# Nanobody substitutions at the strand and helix surface of a FeoA-like protein

A surface that mixes small nonpolar side chains, exposed backbone and basic residues poses a chemical problem: a binder must displace water while leaving the polar groups satisfied. Such a site, formed by strands and neighboring helices, was studied here on the ferrous iron transporter FeoA-like domain-containing protein from an unclassified Oleiphilus. Every structure and binding outcome described below was computed rather than measured.

Target sequence: MTQSLSMDRLSEGQNATITQISGGKSLARKMIGLGLRVGGEVCLLQRRRHGLVLANRGTRIALGDSIARHLKVSPC

Starting nanobody: QVQLQESGGGLVQAGGSLRLSCAASERSLSDYLMGWFRQGPGKEREFAAAIIGFVGYTYYADSVKGRFTISRDNDKNTVYLQMNSLKPDDTAVYYCAAQAGAFAFDDRGRGNFDYWGQGTQVTVSS

The two are predicted to dock like this:
Amino acid sequence: MTQSLSMDRLSEGQNATITQISGGKSLARKMIGLGLRVGGEVCLLQRRRHGLVLANRGTRIALGDSIARHLKVSPC
Amino acid sequence: QVQLQESGGGLVQAGGSLRLSCAASERSLSDYLMGWFRQGPGKEREFAAAIIGFVGYTYYADSVKGRFTISRDNDKNTVYLQMNSLKPDDTAVYYCAAQAGAFAFDDRGRGNFDYWGQGTQVTVSS
């Protein structure tokens, strides 16, 4: 298991496992409601200037930068 | 807190056009989902259009698709709704809304919006 990285260090098309969600209980609940949890696998589909798009089990999820910075991942 | 202010409403004849604006007062909305909702007389508030500015995607209710266009001006922190080919059934109070940036694409802007404007009246006469 490599060291956890910020989401912004992934390349488009790269799969990764979520290793940490910071930002408190409210943010964690919102992420779980979207299907994003520690140990869950995601794929970075698109990186944009102010946010990104992930794939999670066939669902596309948009995260703005203010939210995405609270996610750490380990590339697969 | 984000404060949203709509403008551009008014009275217009069927077949006409209006452009609504929504300005945010305190922070950049570059990583927000922005949307327009409307509430006609005696009806529930309903979704009309949304834009995910940071990925450039737009969504429309079937009832307005092809006639309404949502857009944003990143430099002015402003979202627009261009309404063409207006019908009497489009008569409603139009609300601008914003949601901070974590949402599934299939939500189509139906999520819980955090911030709402006070609304602007659009009246389409026959």
């Amino acid at each position: 298991m490599t060291q956890s990285l910020s989401m912004d260090r992934l390349s488009e098309g790269q799969n990764a496992t979520i290793t940490q969600i910071s930002g408190g209980k409210s943010l964690a609940r919102k992420m779980i409601g979207l299907g994003l949890r520690v140990g869950g696998e995601v794929c970075l589909l698109q990186r944009r200037r102010h946010g990104l798009v992930l794939a999670n089990r066939g669902t596309r999820i948009a995260l703005g930068d203010s939210i995405a910075r609270h996610l750490k991942v380990s590339p697969c | 807190q984000v404060q949203l202010q709509e403008s551009g409403g008014g009275l217009v004849q069927a077949g006409g056009s209006l452009r609504l604006s929504c300005a945010a007062s305190e922070r950049s909305l570059s990583d927000y989902l922005m949307g327009w909702f409307r509430q006609g007389p005696g009806k529930e508030r309903e979704f009309a259009a949304a834009i995910i500015g940071f990925v450039g995607y737009t969504y429309y209710a079937d009832s307005v698709k092809g006639r309404f266009t949502i857009s944003r001006d990143n430099d002015k922190n402003t979202v627009y709704l261009q309404m063409n080919s207006l019908k009497p059934d489009d008569t409603a109070v139009y609300y601008c809304a914003a949601q901070a940036g974590a949402f599934a694409f299939d939500d189509r802007g139906r999520g819980n919006f955090d911030y709402w404007g006070q609304g602007t009246q659009v009246t389409v006469s026959s």

Numbering runs sequentially along each chain, without an antibody scheme. In the starting model, the nanobody's CDR1 loop met target His50, Gly64 and Ser66, CDR2 lay against the strands, and CDR3 formed backbone hydrogen bonds with target Arg60, Ala62 and Gly64. Each trial altered the template, meaning the best nanobody so far, and was compared with it.

## Trial 1: Phe103Glu

Phe103 in CDR3, which rested against target Ala62 and shared a backbone hydrogen bond with it, became glutamate. The substitution was disfavored by the calculation. No reliable pose emerged, possibly because a carboxylate is costly to bury against alanine.

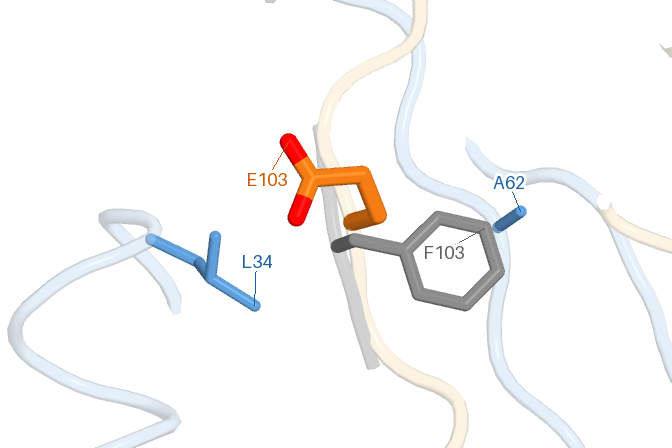
Phe103Glu near target Leu34 and Ala62, with the old side chain gray, the new one orange and target residues blue. Only one of the repeated predictions is pictured each time, with dashes for its possible hydrogen bonds; the text goes by what most predictions agree on, which may be fewer bonds.

## Trial 2: Phe105Gly

Glycine replaced CDR3 Phe105, which covered target Val53, Arg60, Ile61 and Ala62 and paired with the Arg60 backbone. The variant scored below the template and could not be placed with confidence. Removing the side chain probably cost nonpolar contact and loosened the loop.

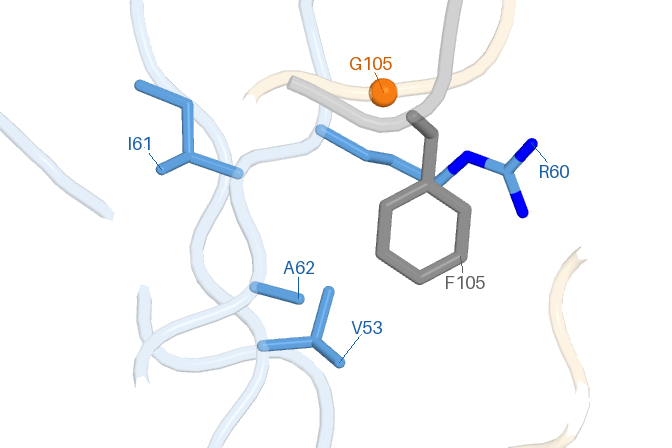
Phe105Gly with target Val53, Arg60, Ile61 and Ala62.

## Trial 3: Phe105Leu

The same Phe105, lying across target Val53 and Arg60 through Ala62, became leucine. This design outperformed the template in silico and replaced it. Leucine gave up target Ile61 but kept the other contacts and the backbone bond. A smaller aliphatic group may have fitted more comfortably, although the contacts alone did not explain the gain.

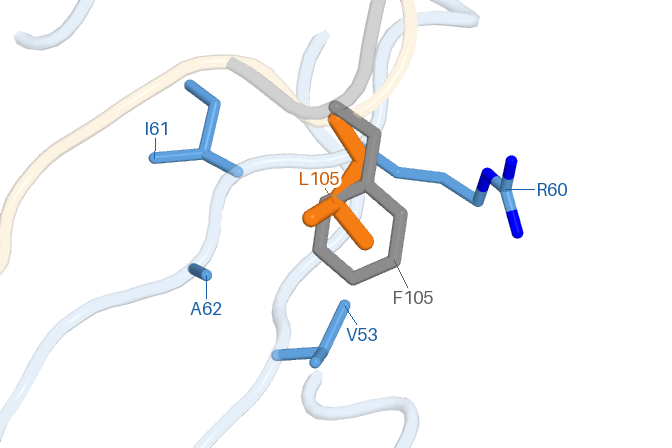
Phe105Leu with target Val53, Arg60, Ile61 and Ala62.

## Trial 4: Val55Leu/Ala100Pro

CDR2 Val55, which touched target Val53, became leucine, while CDR3 Ala100, which grazed target Lys30, became proline. The predicted effect was positive, and both were carried forward. Leu55 stayed on target Val53, and Pro100 only brushed target Ile67. Leucine may have filled space better, or proline may have stiffened the loop, but their contributions were not separated.

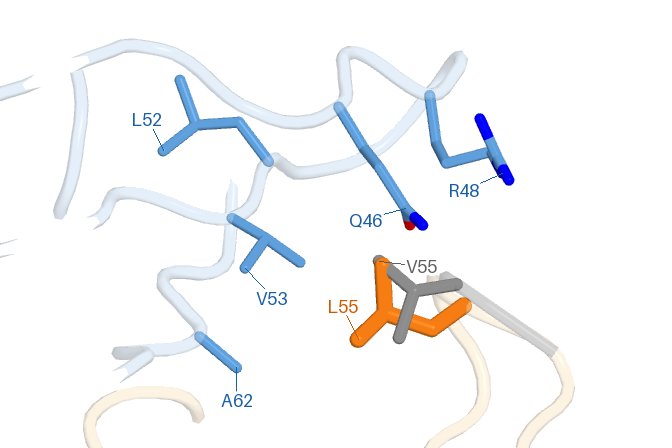
Val55Leu near target Gln46, Arg48 and Val53.

## Trial 5: Ser30Leu/Leu105Ile

CDR1 Ser30, against target His50, became leucine, and Leu105, against target Val53, Arg60 and Ala62, became isoleucine. The pair scored below the template. Both positions kept their partners, and binder Asp106 even gained a salt bridge to target Arg60, so the contacts left the decline unexplained.

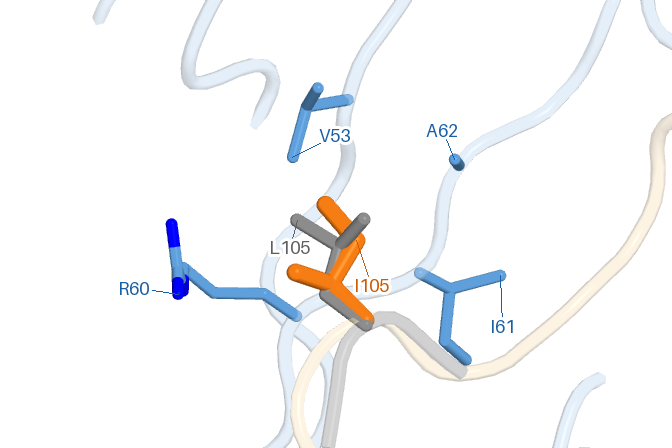
Leu105Ile with target Val53, Arg60, Ile61 and Ala62.

## Trial 6: Phe54Gln

Glutamine replaced CDR2 Phe54, whose ring spanned target His50, Gly51, Ala62, Leu63 and Gly64. The calculation strongly disfavored the change and gave no dependable pose. Glycines and alanine leave a shallow surface that probably suited a flat ring better than a flexible polar amide.

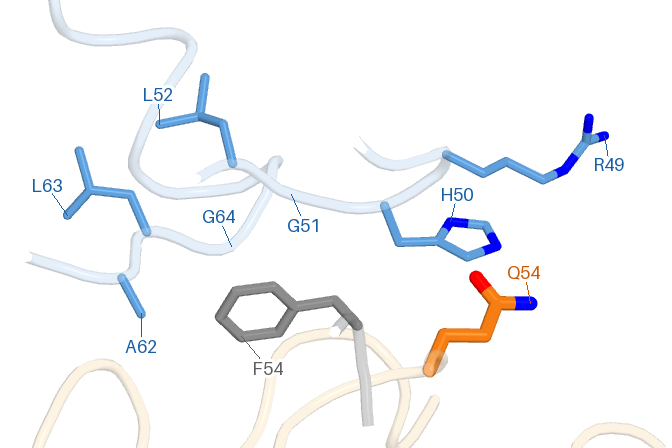
Phe54Gln laid onto the earlier design's pose, near target His50, Gly51 and Ala62 through Gly64.

## Trial 7: Phe54Asp

Phe54, on that same patch around target Gly51 and Gly64, became aspartate. The variant scored far below the template. Asp54 retained only target His50, and binder Leu55 lost target Val53. A new salt bridge between binder Asp114 and target Lys30 apparently could not offset the lost packing.

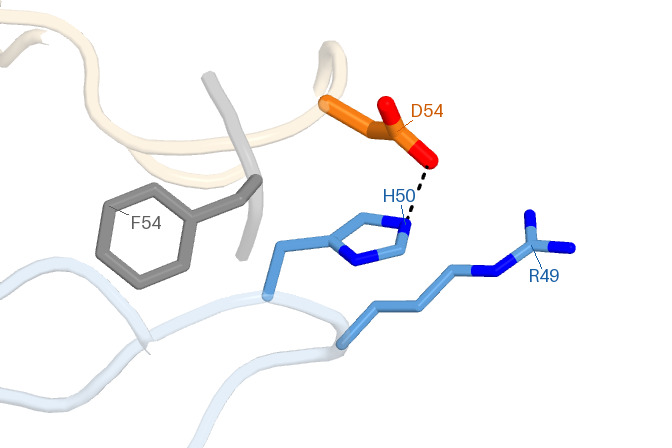
Phe54Asp near target Arg49 and His50, with the old binder laid onto the new pose.

## Trial 8: Leu55His

Histidine replaced Leu55, the CDR2 partner of target Val53. The predicted effect was strongly negative. His55 left Val53 and only skimmed target Arg48, while binder Asp31 lost its contact with target Gly64 and its bond to the Ser66 backbone. Losing a nonpolar pairing may therefore have shifted the neighboring loop too.

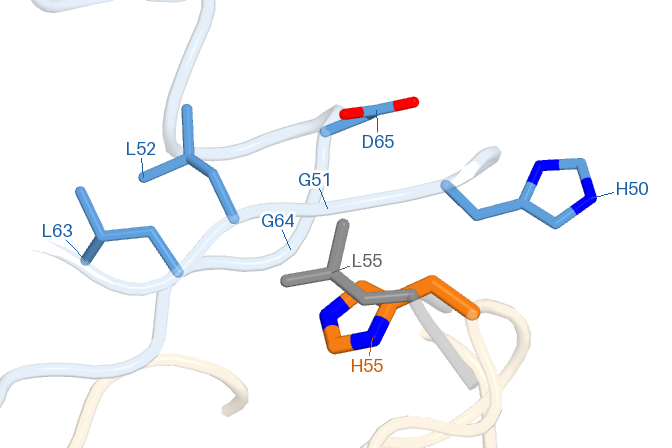
Leu55His near target His50, Gly51 and Gly64, with the old binder laid onto the new pose.

## Trial 9: Asp31Leu/Phe54His

CDR1 Asp31, which touched target Gly64 and hydrogen-bonded to Ser66, became leucine, and Phe54 on the shallow patch became histidine. The design underperformed by a wide margin in silico, with no trustworthy pose. Leucine's side chain cannot hydrogen-bond, and histidine is smaller and more polar than phenylalanine, so either could have been responsible.

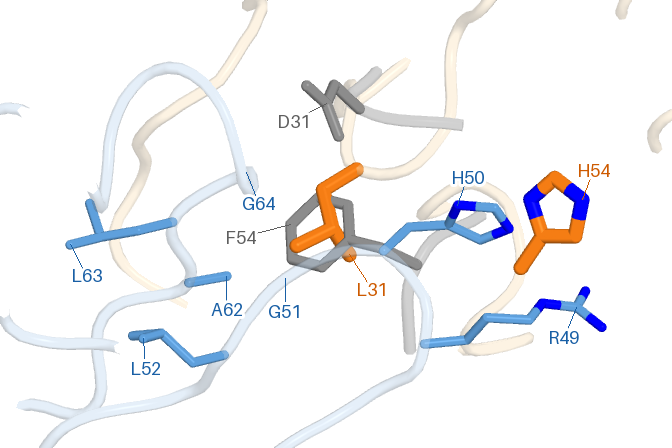
Asp31Leu/Phe54His near target His50, Gly51 and Ala62 through Gly64.

## Trial 10: Gly101Phe

CDR3 Gly101, joined to target Gly64 by a backbone hydrogen bond, became phenylalanine. This was heavily disfavored by the calculation, and the binding geometry was uncertain. The close approach of the backbones may have left no room for a ring, or the loop may have needed glycine's conformational freedom.

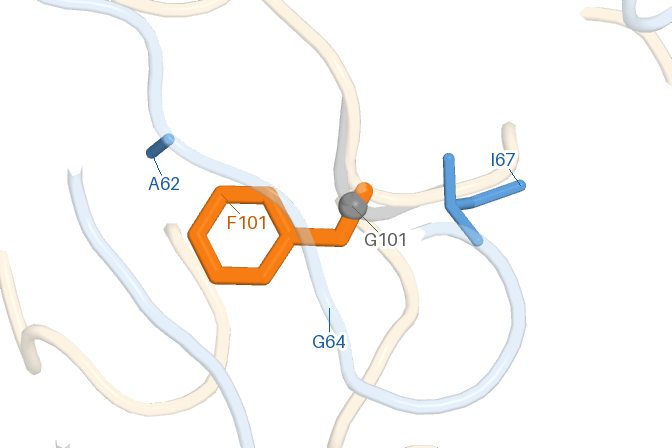
Gly101Phe with target Ala62, Gly64 and Ile67.

## Trial 11: Asp31Glu

Glutamate replaced Asp31, which contacted target Gly64 and formed hydrogen bonds with Ser66, including its backbone. The variant scored above the template and took its place. Glu31 preserved those interactions and also lay against target His50 and Asp65. The extra methylene probably extended its reach while keeping the carboxylate available to Ser66.

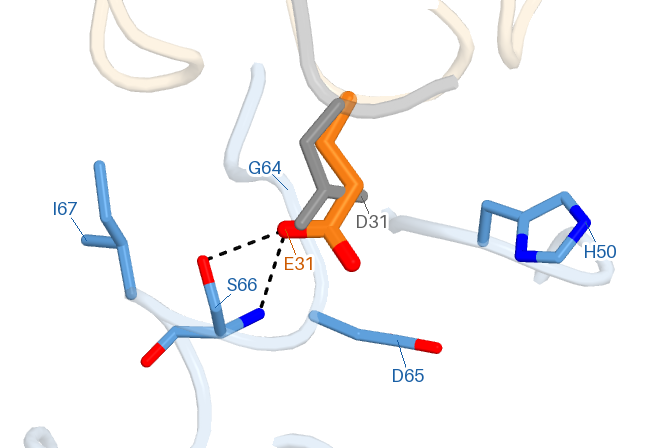
Asp31Glu with target His50, Gly64, Asp65 and Ser66.

## Trial 12: Leu105Tyr/Asp114Tyr

Tyrosine replaced both Leu105, on target Val53, Arg60 and Ala62, and CDR3 Asp114, in marginal contact with target Lys30. The predicted effect was large and negative. Tyr105 kept leucine's contacts and Tyr114 hydrogen-bonded to Lys30, but binder Glu31 lost target Asp65. Added bulk and polarity at 105, or lost charge near the lysine, could have contributed; neither was isolated.

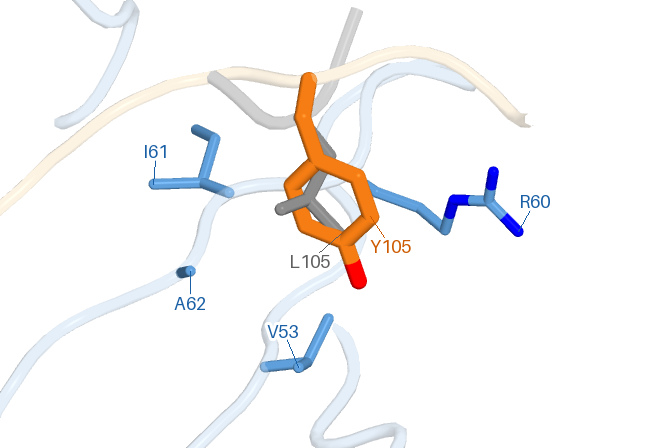
Leu105Tyr with target Val53, Arg60, Ile61 and Ala62.

## Trial 13: Phe54Gln

Phe54, still covering target His50, Gly51 and Ala62 through Gly64, became glutamine, this time alongside binder Glu31. It again scored far below the template. Gln54 held only target His50, and Glu31 lost target Asp65, supporting the inference that an amide could not reproduce the ring's coverage.

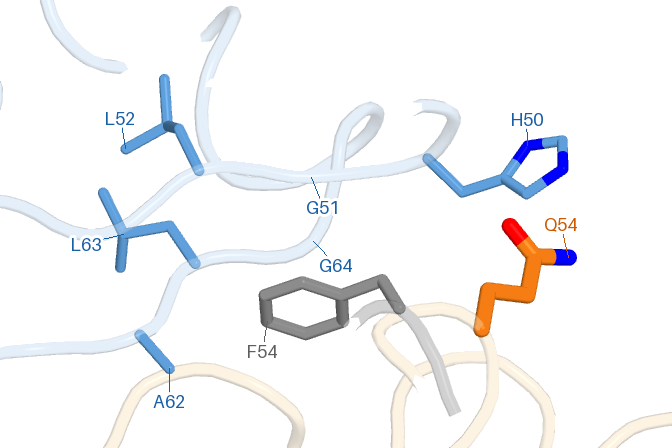
Phe54Gln with target His50, Gly51 and Ala62 through Gly64.

## Trial 14: Phe103Trp/Asp106Asn

In CDR3, Phe103 on target Ala62 became tryptophan, and Asp106, at the fringe of target Thr59 and Arg60, became asparagine. The pair greatly underperformed in silico. Trp103 kept the Ala62 interactions, but Asn106 had no persistent partner. Binder Ala102 lost target Lys30, while binder Phe54 gained target Arg48. The larger ring may have nudged the loop, or removing a charge near Arg60 may have been costly.

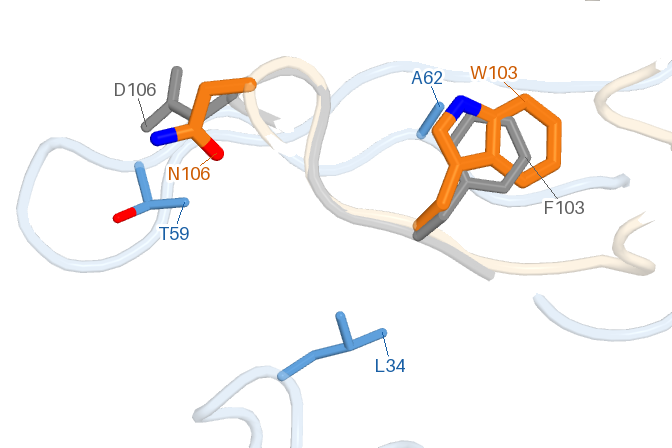
Phe103Trp/Asp106Asn with target Leu34, Thr59 and Ala62.

## Trial 15: Phe103Ser

Serine replaced Phe103, which met target Ala62 through both packing and a backbone bond. The calculation disfavored it strongly. Ser103 retained the bond but lost the packing, suggesting that backbone pairing was insufficient without nonpolar cover.

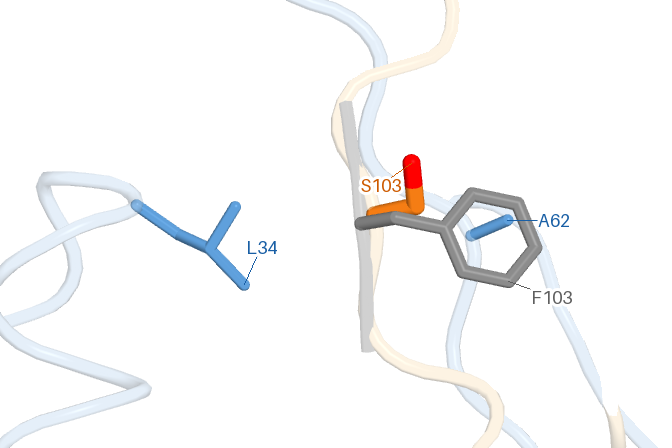
Phe103Ser with target Leu34 and Ala62.

## Trial 16: Leu105Arg

Leu105, seated against target Val53, Arg60 and Ala62, became arginine. The result scored far below the template. Arg105 kept its contact and backbone bond with target Arg60 but lost Val53 and Ala62. It also brought two positive charges close together, probably adding repulsion to the loss of packing.

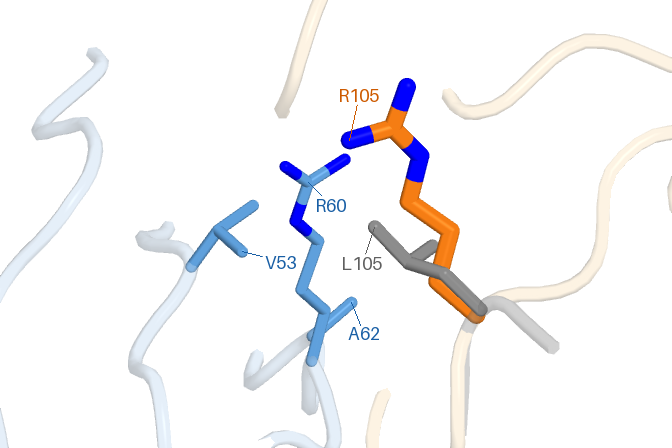
Leu105Arg with target Val53, Arg60 and Ala62.

## Trial 17: Phe54Leu/Phe103Arg

Phe54 on the shallow patch became leucine, and Phe103 on target Ala62 became arginine. The predicted effect was sharply negative, and no convincing pose was found. Leucine may have covered too little surface, or arginine may have resisted burial, but this trial could not distinguish the two.

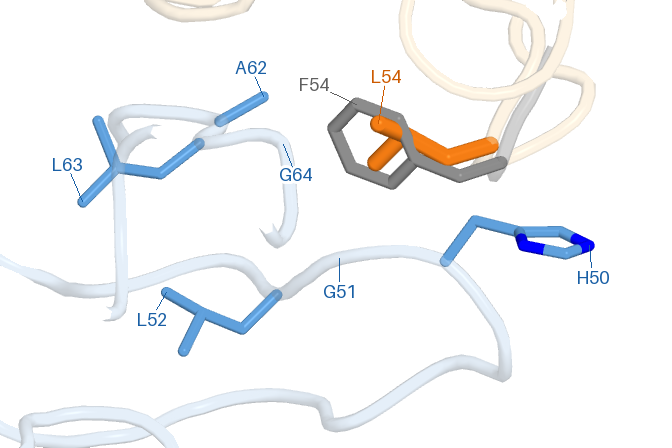
Phe54Leu with target His50, Gly51 and Ala62 through Gly64.

## The resulting design: Asp31Glu/Val55Leu/Ala100Pro/Phe105Leu

The best design was the template established in trial 11. It scored far above the starting nanobody, and its interface was predicted with moderate confidence.

Final sequence: QVQLQESGGGLVQAGGSLRLSCAASERSLSEYLMGWFRQGPGKEREFAAAIIGFLGYTYYADSVKGRFTISRDNDKNTVYLQMNSLKPDDTAVYYCAAQPGAFALDDRGRGNFDYWGQGTQVTVSS

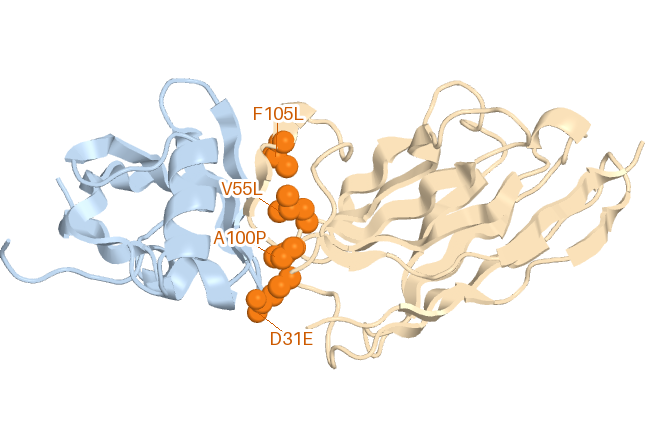
The final complex, with the target pale blue, the binder pale orange and side chains that differ from the start as orange spheres.

## What the predictions favored at this site

The modelled interface rested on backbone hydrogen bonds from binder positions 101, 103 and 105 to target Gly64, Ala62 and Arg60, respectively. Along this stretch the predictions favored glycine at 101, phenylalanine at 103 and leucine at 105. In CDR2 they favored phenylalanine at 54 over the shallow patch, since every variant that replaced it fared much worse, and an aliphatic residue at 55 against target Val53. Binder Leu55 and Pro100 improved on the original residues as a pair, without separate credit. At binder position 31, glutamate was preferred to aspartate beside target Ser66.

The calculations argued against polar or charged replacements at binder positions 54, 55 and 103, a bulky ring at 101, and either glycine or a positive charge at 105. New salt bridges or hydrogen bonds at the rim did not rescue the variants that gained them. The favored designs kept the backbone pairing and its nonpolar cover, with modest adjustments to side-chain size and reach.